Designing a minibinder for a Thermodesulfobacteriales protein

The target is the polymerase nucleotidyl transferase domain-containing protein from Thermodesulfobacteriales.

Target sequence: MANNNKWTQKLRKLLNEFCEKNKVEEVEVYLFGSRAWGKPMRASDFDLVIKGPSYIISELREFLEESTFPYEVDVVWWEELSDELRKKILTQGEKWI

Starting binder: SALMRVVRAVERRARALGRLYGPKAARGLADIVRRVKRRVRGRERDPARLLRWATQLISNLLA

Here is the predicted structure of the unmutated complex.
Amino acid sequence: MANNNKWTQKLRKLLNEFCEKNKVEEVEVYLFGSRAWGKPMRASDFDLVIKGPSYIISELREFLEESTFPYEVDVVWWEELSDELRKKILTQGEKWI
Amino acid sequence: SALMRVVRAVERRARALGRLYGPKAARGLADIVRRVKRRVRGRERDPARLLRWATQLISNLLA
């Protein structure tokens, strides 16, 4: 419940729109980083990790780039993370999908 | 070109608003300028649409 601001909710809506438009199934999306577990280091950054097929990463990045969402969103693929970070995300991250 | 005139106008606006709103806003505005430039290098060819889109990004950031 650390991320109750207007723009967090708008980003969640954009992700749901992306999944519906592209008929995305069987993926998980977590918010991680400073907006999930504490003090934001930069106001412009959201950190998302996608657990799912790799093609979704580039498609989601493009969708967000073309949107009017004003903040930077870093989209990372689950398979690229260290085991340490994966464990932190599963225990301290916020599951959005 | 008309697209580059829009880019430069957005740059000037972003600098002025960054000075007014402080360093966190200035960074976000600089990010928006980079995003506008990427769109011009991509497929955008309509200056009015580019300006409307850039204006919406700035408005959303500062809201």

All structures and binding effects described here are computed, not measured.

1. What happens on changing the binder's leucine 57 to isoleucine, where helix 3 rests against target Thr68? Predicted affinity increases, and this candidate becomes the running best. Ile57 also reaches target Pro70, suggesting that its earlier branch point suits this loop. Elsewhere, binder Asn60 gains a hydrogen bond to target Thr68, while binder Arg35 loses its salt bridge to target Glu65.

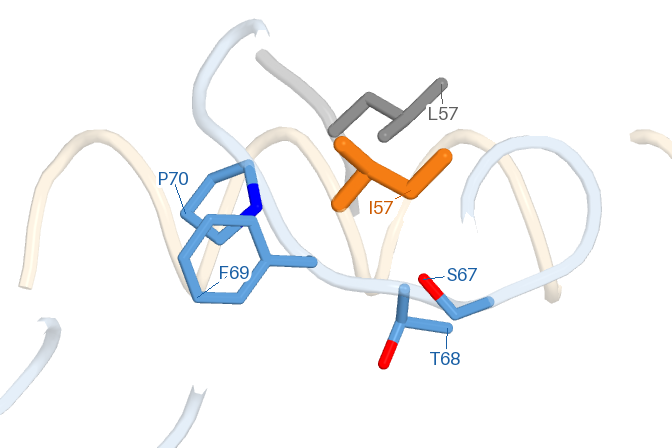
Leucine 57 (gray) to isoleucine (orange), with target Ser67 through Pro70 in blue. In every panel, a dashed line is a polar contact in that particular model; the text follows the consensus of the predictions, so the two can differ.

2. How does asparagine 60 to tryptophan fare, at a helix 3 position that touches target Trp7 and Pro70 and hydrogen-bonds to Thr68? The predicted loss is large. The binder can no longer be placed reliably, perhaps because the bulky ring cannot fit or reproduce the amide's hydrogen bonds.

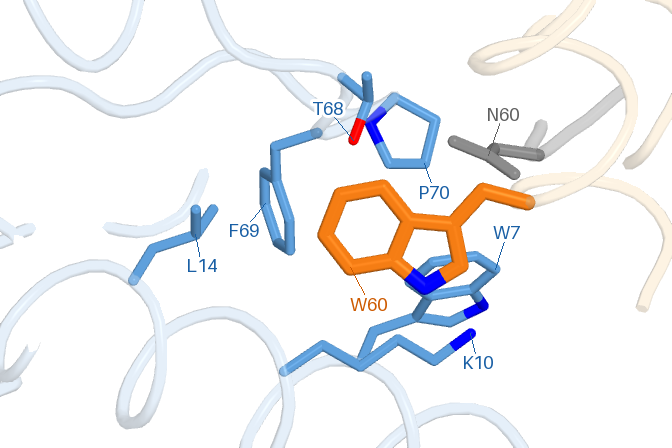
Asparagine 60 to tryptophan, near target Trp7, Thr68 and Pro70.

3. What comes of pairing arginine 38 to lysine with arginine 39 to glutamate in helix 2? Arg38 forms a salt bridge with target Glu65, and Arg39 grazes target Glu66. Predicted affinity decreases sharply, and no dependable pose emerges. A new acid near these glutamates may be repelled, though either replacement could be responsible.

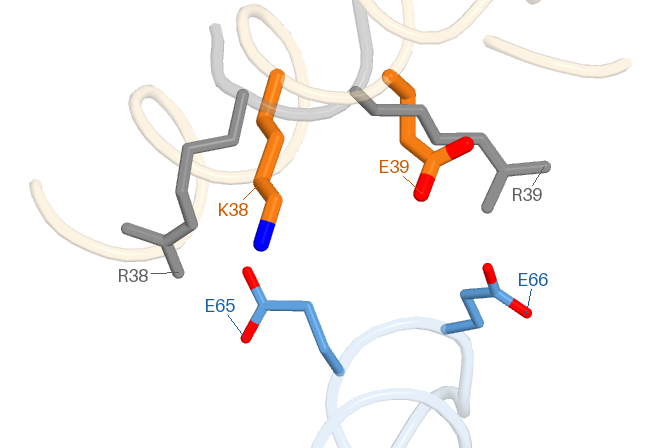
Arginine 38 to lysine and arginine 39 to glutamate, with target Glu65 and Glu66.

4. What about arginine 35 to lysine with leucine 61 to methionine? Arg35, in helix 2, lies against target Glu65 and hydrogen-bonds to the backbone of Glu65, Ser67 and Phe69; Leu61, in helix 3, contacts target Pro70 and Tyr71. The pair is predicted to be very harmful, leaving the binder's placement uncertain. Lysine probably cannot span the same backbone oxygens, but its effect is not isolated.

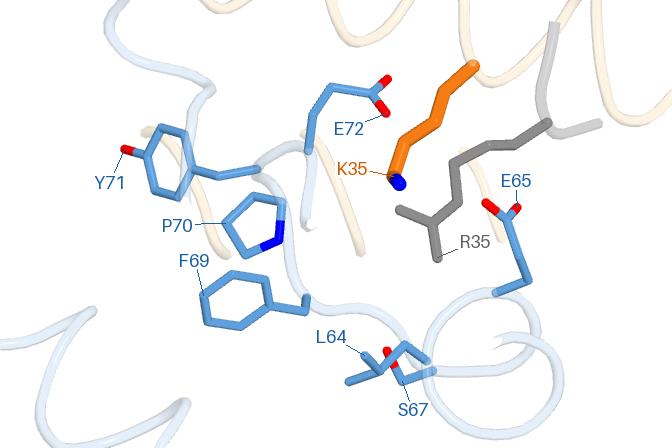
Arginine 35 to lysine, beside target Glu65, Ser67 and Phe69.

5. What does arginine 27 to glutamine do, at a helix 2 position without steady target contact in the running best? It is predicted to be harmless but brings no gain, so Arg27 stays. Gln27 only brushes target Ala43, which suggests a peripheral position.

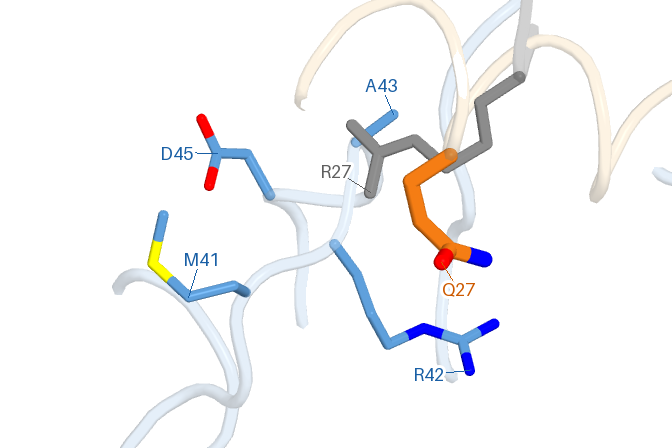
Arginine 27 to glutamine, near target Arg42, Ala43 and Asp45.

6. How does glutamine 56 to tyrosine turn out, where helix 3 leans on target Thr68? A large predicted loss follows. Tyr56 keeps that contact, while binder Asp31 comes near the like-charged target Asp45. The ring may shift the binder unfavorably, though the local contacts do not explain the loss.

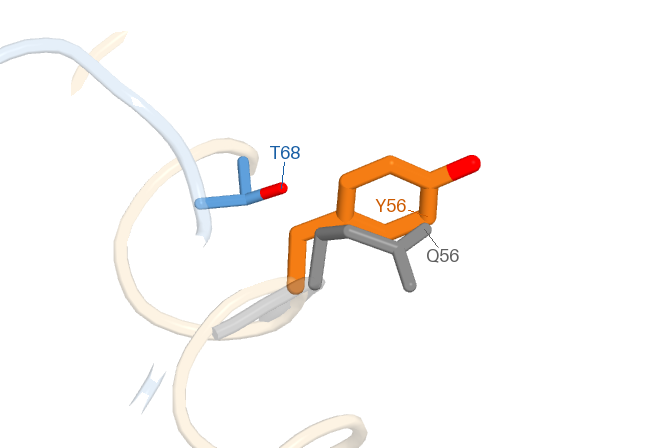
Glutamine 56 to tyrosine, with target Thr68.

7. What is the effect of asparagine 60 to leucine, where the amide meets target Trp7, Thr68 and Pro70? Predicted affinity decreases steeply, with no trustworthy model of the complex. Leucine is close to asparagine in size, so the missing side-chain hydrogen bonds are a plausible cause shared with tryptophan.

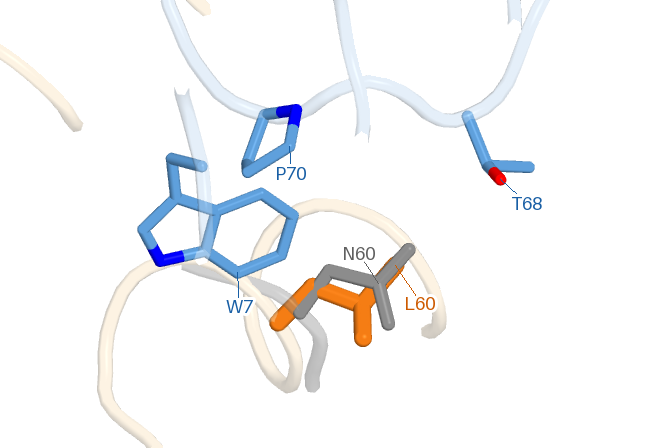
Asparagine 60 to leucine, among target Trp7, Thr68 and Pro70.

8. What follows from isoleucine 57 to threonine, against target Thr68 and Pro70? This candidate is predicted to be very harmful. Thr57 touches the same residues, binder Arg35 regains its salt bridge to target Glu65, and binder Asp31 approaches target Asp45. A smaller, polar side chain probably provides poorer hydrophobic packing.

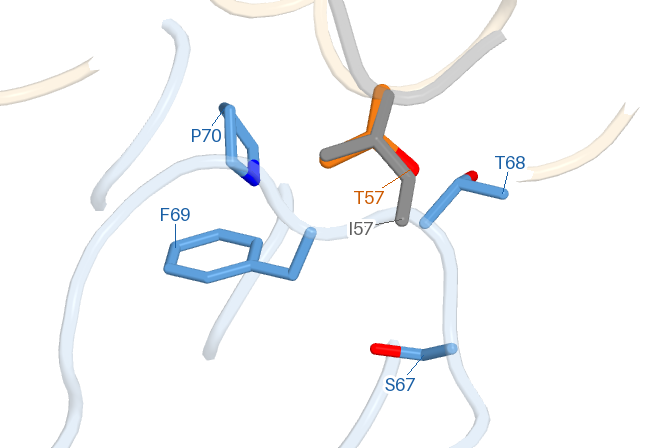
Isoleucine 57 to threonine, beside target Ser67 through Pro70.

9. How do glycine 42 to lysine and glutamine 56 to glutamate perform together? Gly42, in helix 2, has no lasting partner, while Gln56 touches target Thr68. The result is a predicted gain, and both enter the running best. Lys42 forms a salt bridge with target Glu62, and Glu56 adds a hydrogen bond to target Thr68 as binder Asn60 gives one up. Binder Arg34 now pairs with target Glu65, and binder Arg38 moves its salt bridge to Glu62 while resting against Glu65. Better charge matching may contribute, but neither replacement can be credited alone.

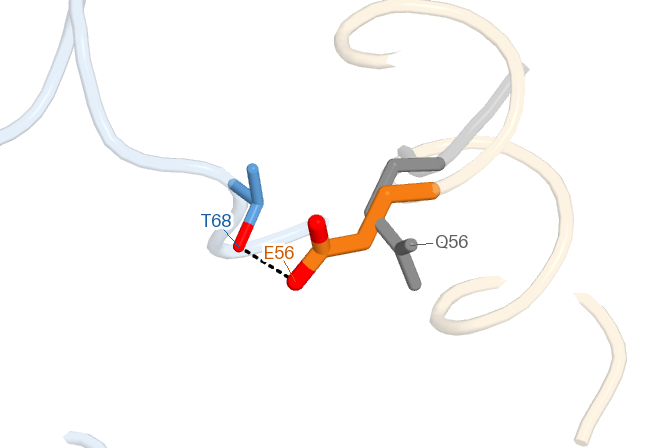
Glutamine 56 to glutamate, with target Thr68.

10. What if arginine 35 to lysine accompanies leucine 61 to glutamine? Arg35 bonds to the target backbone at Glu65, Ser67 and Phe69, and Leu61 sits against target Pro70 and Tyr71. Predicted affinity decreases greatly, and the pose is unresolved. Lost hydrogen bonds, weaker hydrophobic contact or both could account for it.

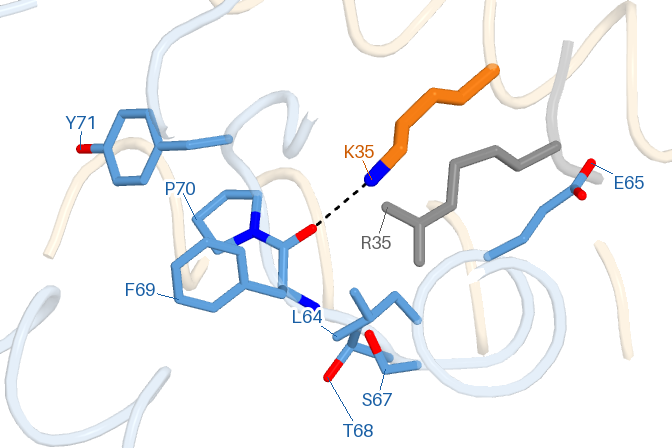
Arginine 35 to lysine, facing target Glu65, Ser67 and Phe69.

11. Where does glutamate 56 to phenylalanine lead, given that Glu56 touches and hydrogen-bonds to target Thr68? It brings a large predicted loss. Phe56 keeps the contact without the bond, and salt bridges from helix 2 rearrange, with binder Arg34 releasing target Glu65. Together with the tyrosine result, this suggests that aromatic rings suit the position poorly.

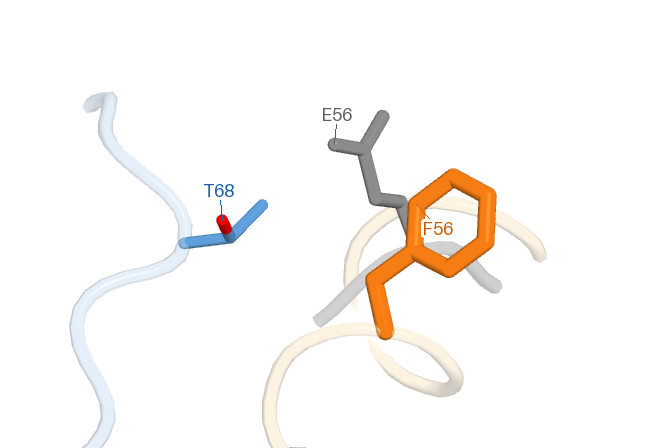
Glutamate 56 to phenylalanine, next to target Thr68.

12. What results from isoleucine 57 to phenylalanine, at the contact with target Thr68 and Pro70? The replacement is predicted to be very harmful. No convincing bound arrangement appears, possibly because the ring is too large to sit against the loop.

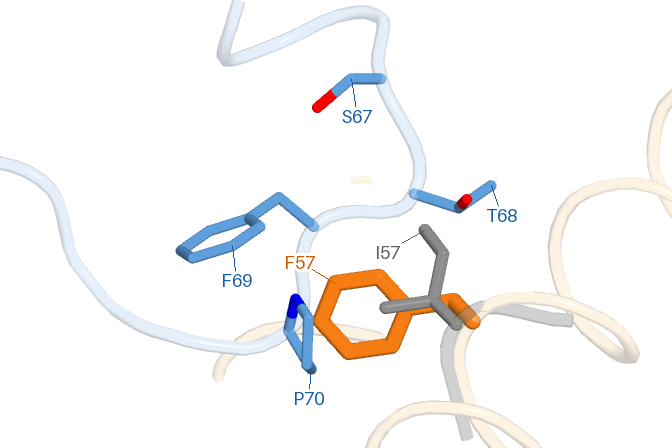
Isoleucine 57 to phenylalanine, with target Ser67 through Pro70.

13. How does aspartate 31 to asparagine fare, at a helix 2 position lacking any consistent target contact? Predicted affinity increases, and Asn31 joins the running best. It settles against target Glu72, binder Arg34 switches its salt bridge to that glutamate, and binder Arg38 pairs with target Glu65 again. Removing a negative charge likely eases the approach to this acidic surface.

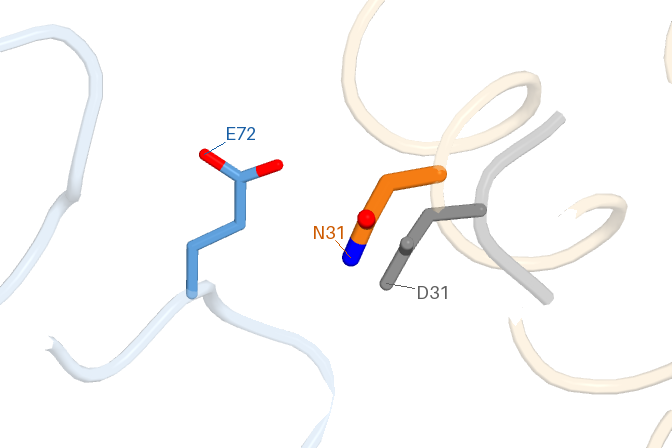
Aspartate 31 to asparagine, beside target Glu72.

14. What happens with arginine 35 to isoleucine plus isoleucine 57 to valine? Arg35 holds the target backbone, and Ile57 contacts target Thr68 and Pro70. The predicted loss is large, and the binder's position becomes uncertain. Isoleucine cannot supply arginine's hydrogen bonds and valine may pack less fully, but their effects cannot be separated.

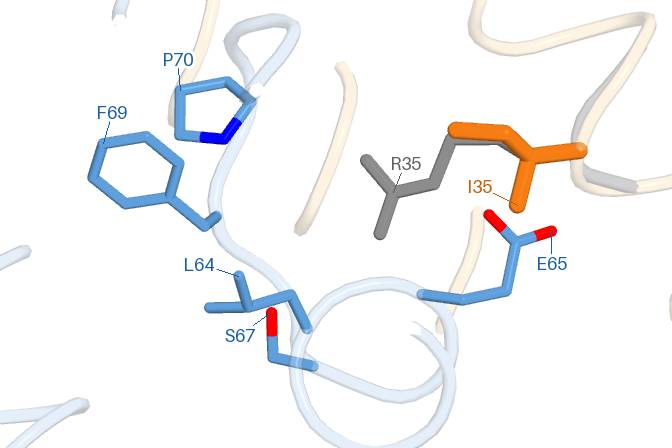
Arginine 35 to isoleucine, overlaid on the earlier design's pose, with target Glu65, Ser67 and Phe69.

15. What about alanine 63 to glutamate, where the binder's tail skims target Met1? Predicted affinity is about the same, and Ala63 stays. Glu63 forms a salt bridge with target Lys6, which may be worth little at a mobile chain end.

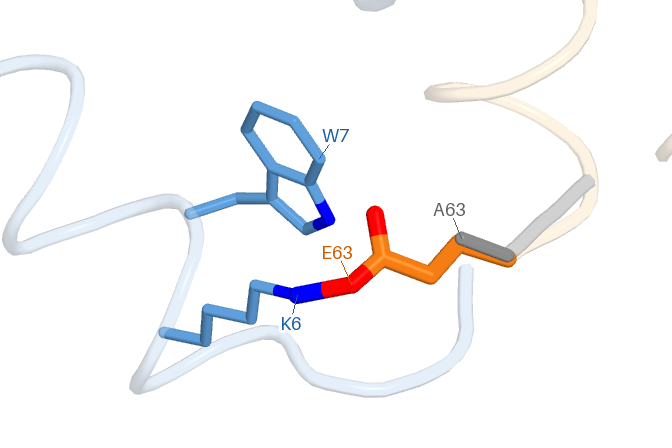
Alanine 63 to glutamate, near target Lys6 and Trp7.

16. What does arginine 35 to glutamine do, at the hydrogen bonds to the backbone of target Glu65, Ser67 and Phe69? Predicted affinity decreases sharply, and no reliable pose remains. This replacement isolates position 35, and suggests that a shorter, neutral amide cannot match arginine's reach and spread of donors.

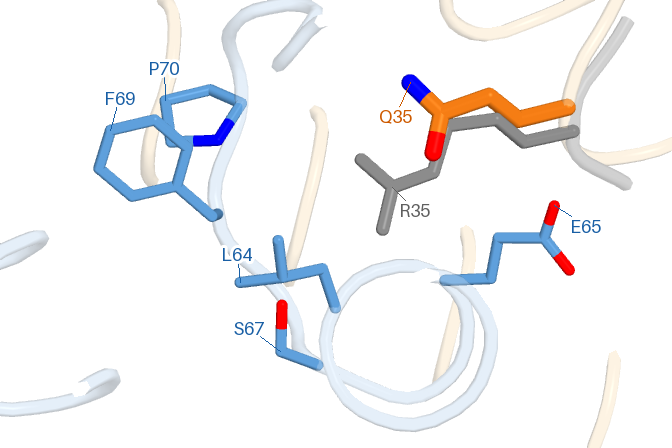
Arginine 35 to glutamine, with target Glu65, Ser67 and Phe69.

17. How does alanine 25 to lysine turn out, where helix 2 lightly touches target Met1? It is predicted to be harmless, and the running best is unchanged. Lys25 makes only glancing contact with target Tyr71, and binder Arg34 loses its salt bridge to target Glu72, hinting that this bridge is dispensable.

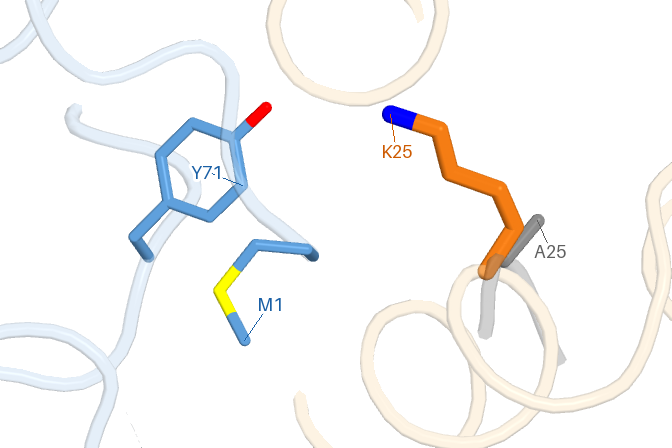
Alanine 25 to lysine, near target Met1 and Tyr71.

The best design overall carries aspartate 31 to asparagine, glycine 42 to lysine, glutamine 56 to glutamate and leucine 57 to isoleucine. It shows a large predicted gain over the start, and its interface is modelled with confidence.

Final binder: SALMRVVRAVERRARALGRLYGPKAARGLANIVRRVKRRVRKRERDPARLLRWATEIISNLLA

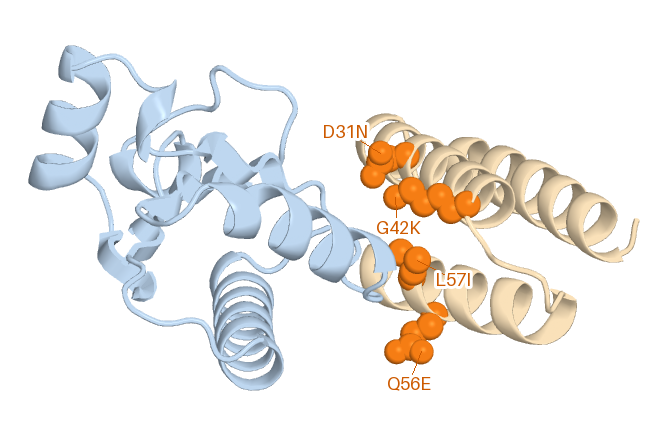
The final complex, with the target pale blue, the binder pale orange and the side chains that differ from the start as orange spheres.

The predictions favor a binder that grips the target loop from Ser67 to Tyr71 with hydrogen bonds and closely fitted hydrophobic side chains. They favor keeping binder Arg35 for the target backbone at Glu65, Ser67 and Phe69, and binder Asn60 for the backbone of target Thr68 and contact with Trp7 and Pro70. Isoleucine is the best residue tried at binder position 57, and position 56 prefers glutamate or glutamine to an aromatic ring. Binder Leu61 covers target Pro70 and Tyr71, and binder Trp53 bonds to the backbone of target Glu66 and Ser67, although Leu61 is never replaced alone and Trp53 is untested.

Along helix 2, the predictions favor positive or neutral side chains facing target Glu62, Glu65 and Glu72, as supplied by binder Asn31, Arg34, Arg38 and Lys42. They argue against acids on that face, against replacing Arg35 or Asn60, against aromatic rings at binder positions 56, 57 and 60, and against a small polar residue at 57. The replacements tried at binder positions 25, 27 and 63 make little predicted difference, even when one adds a salt bridge.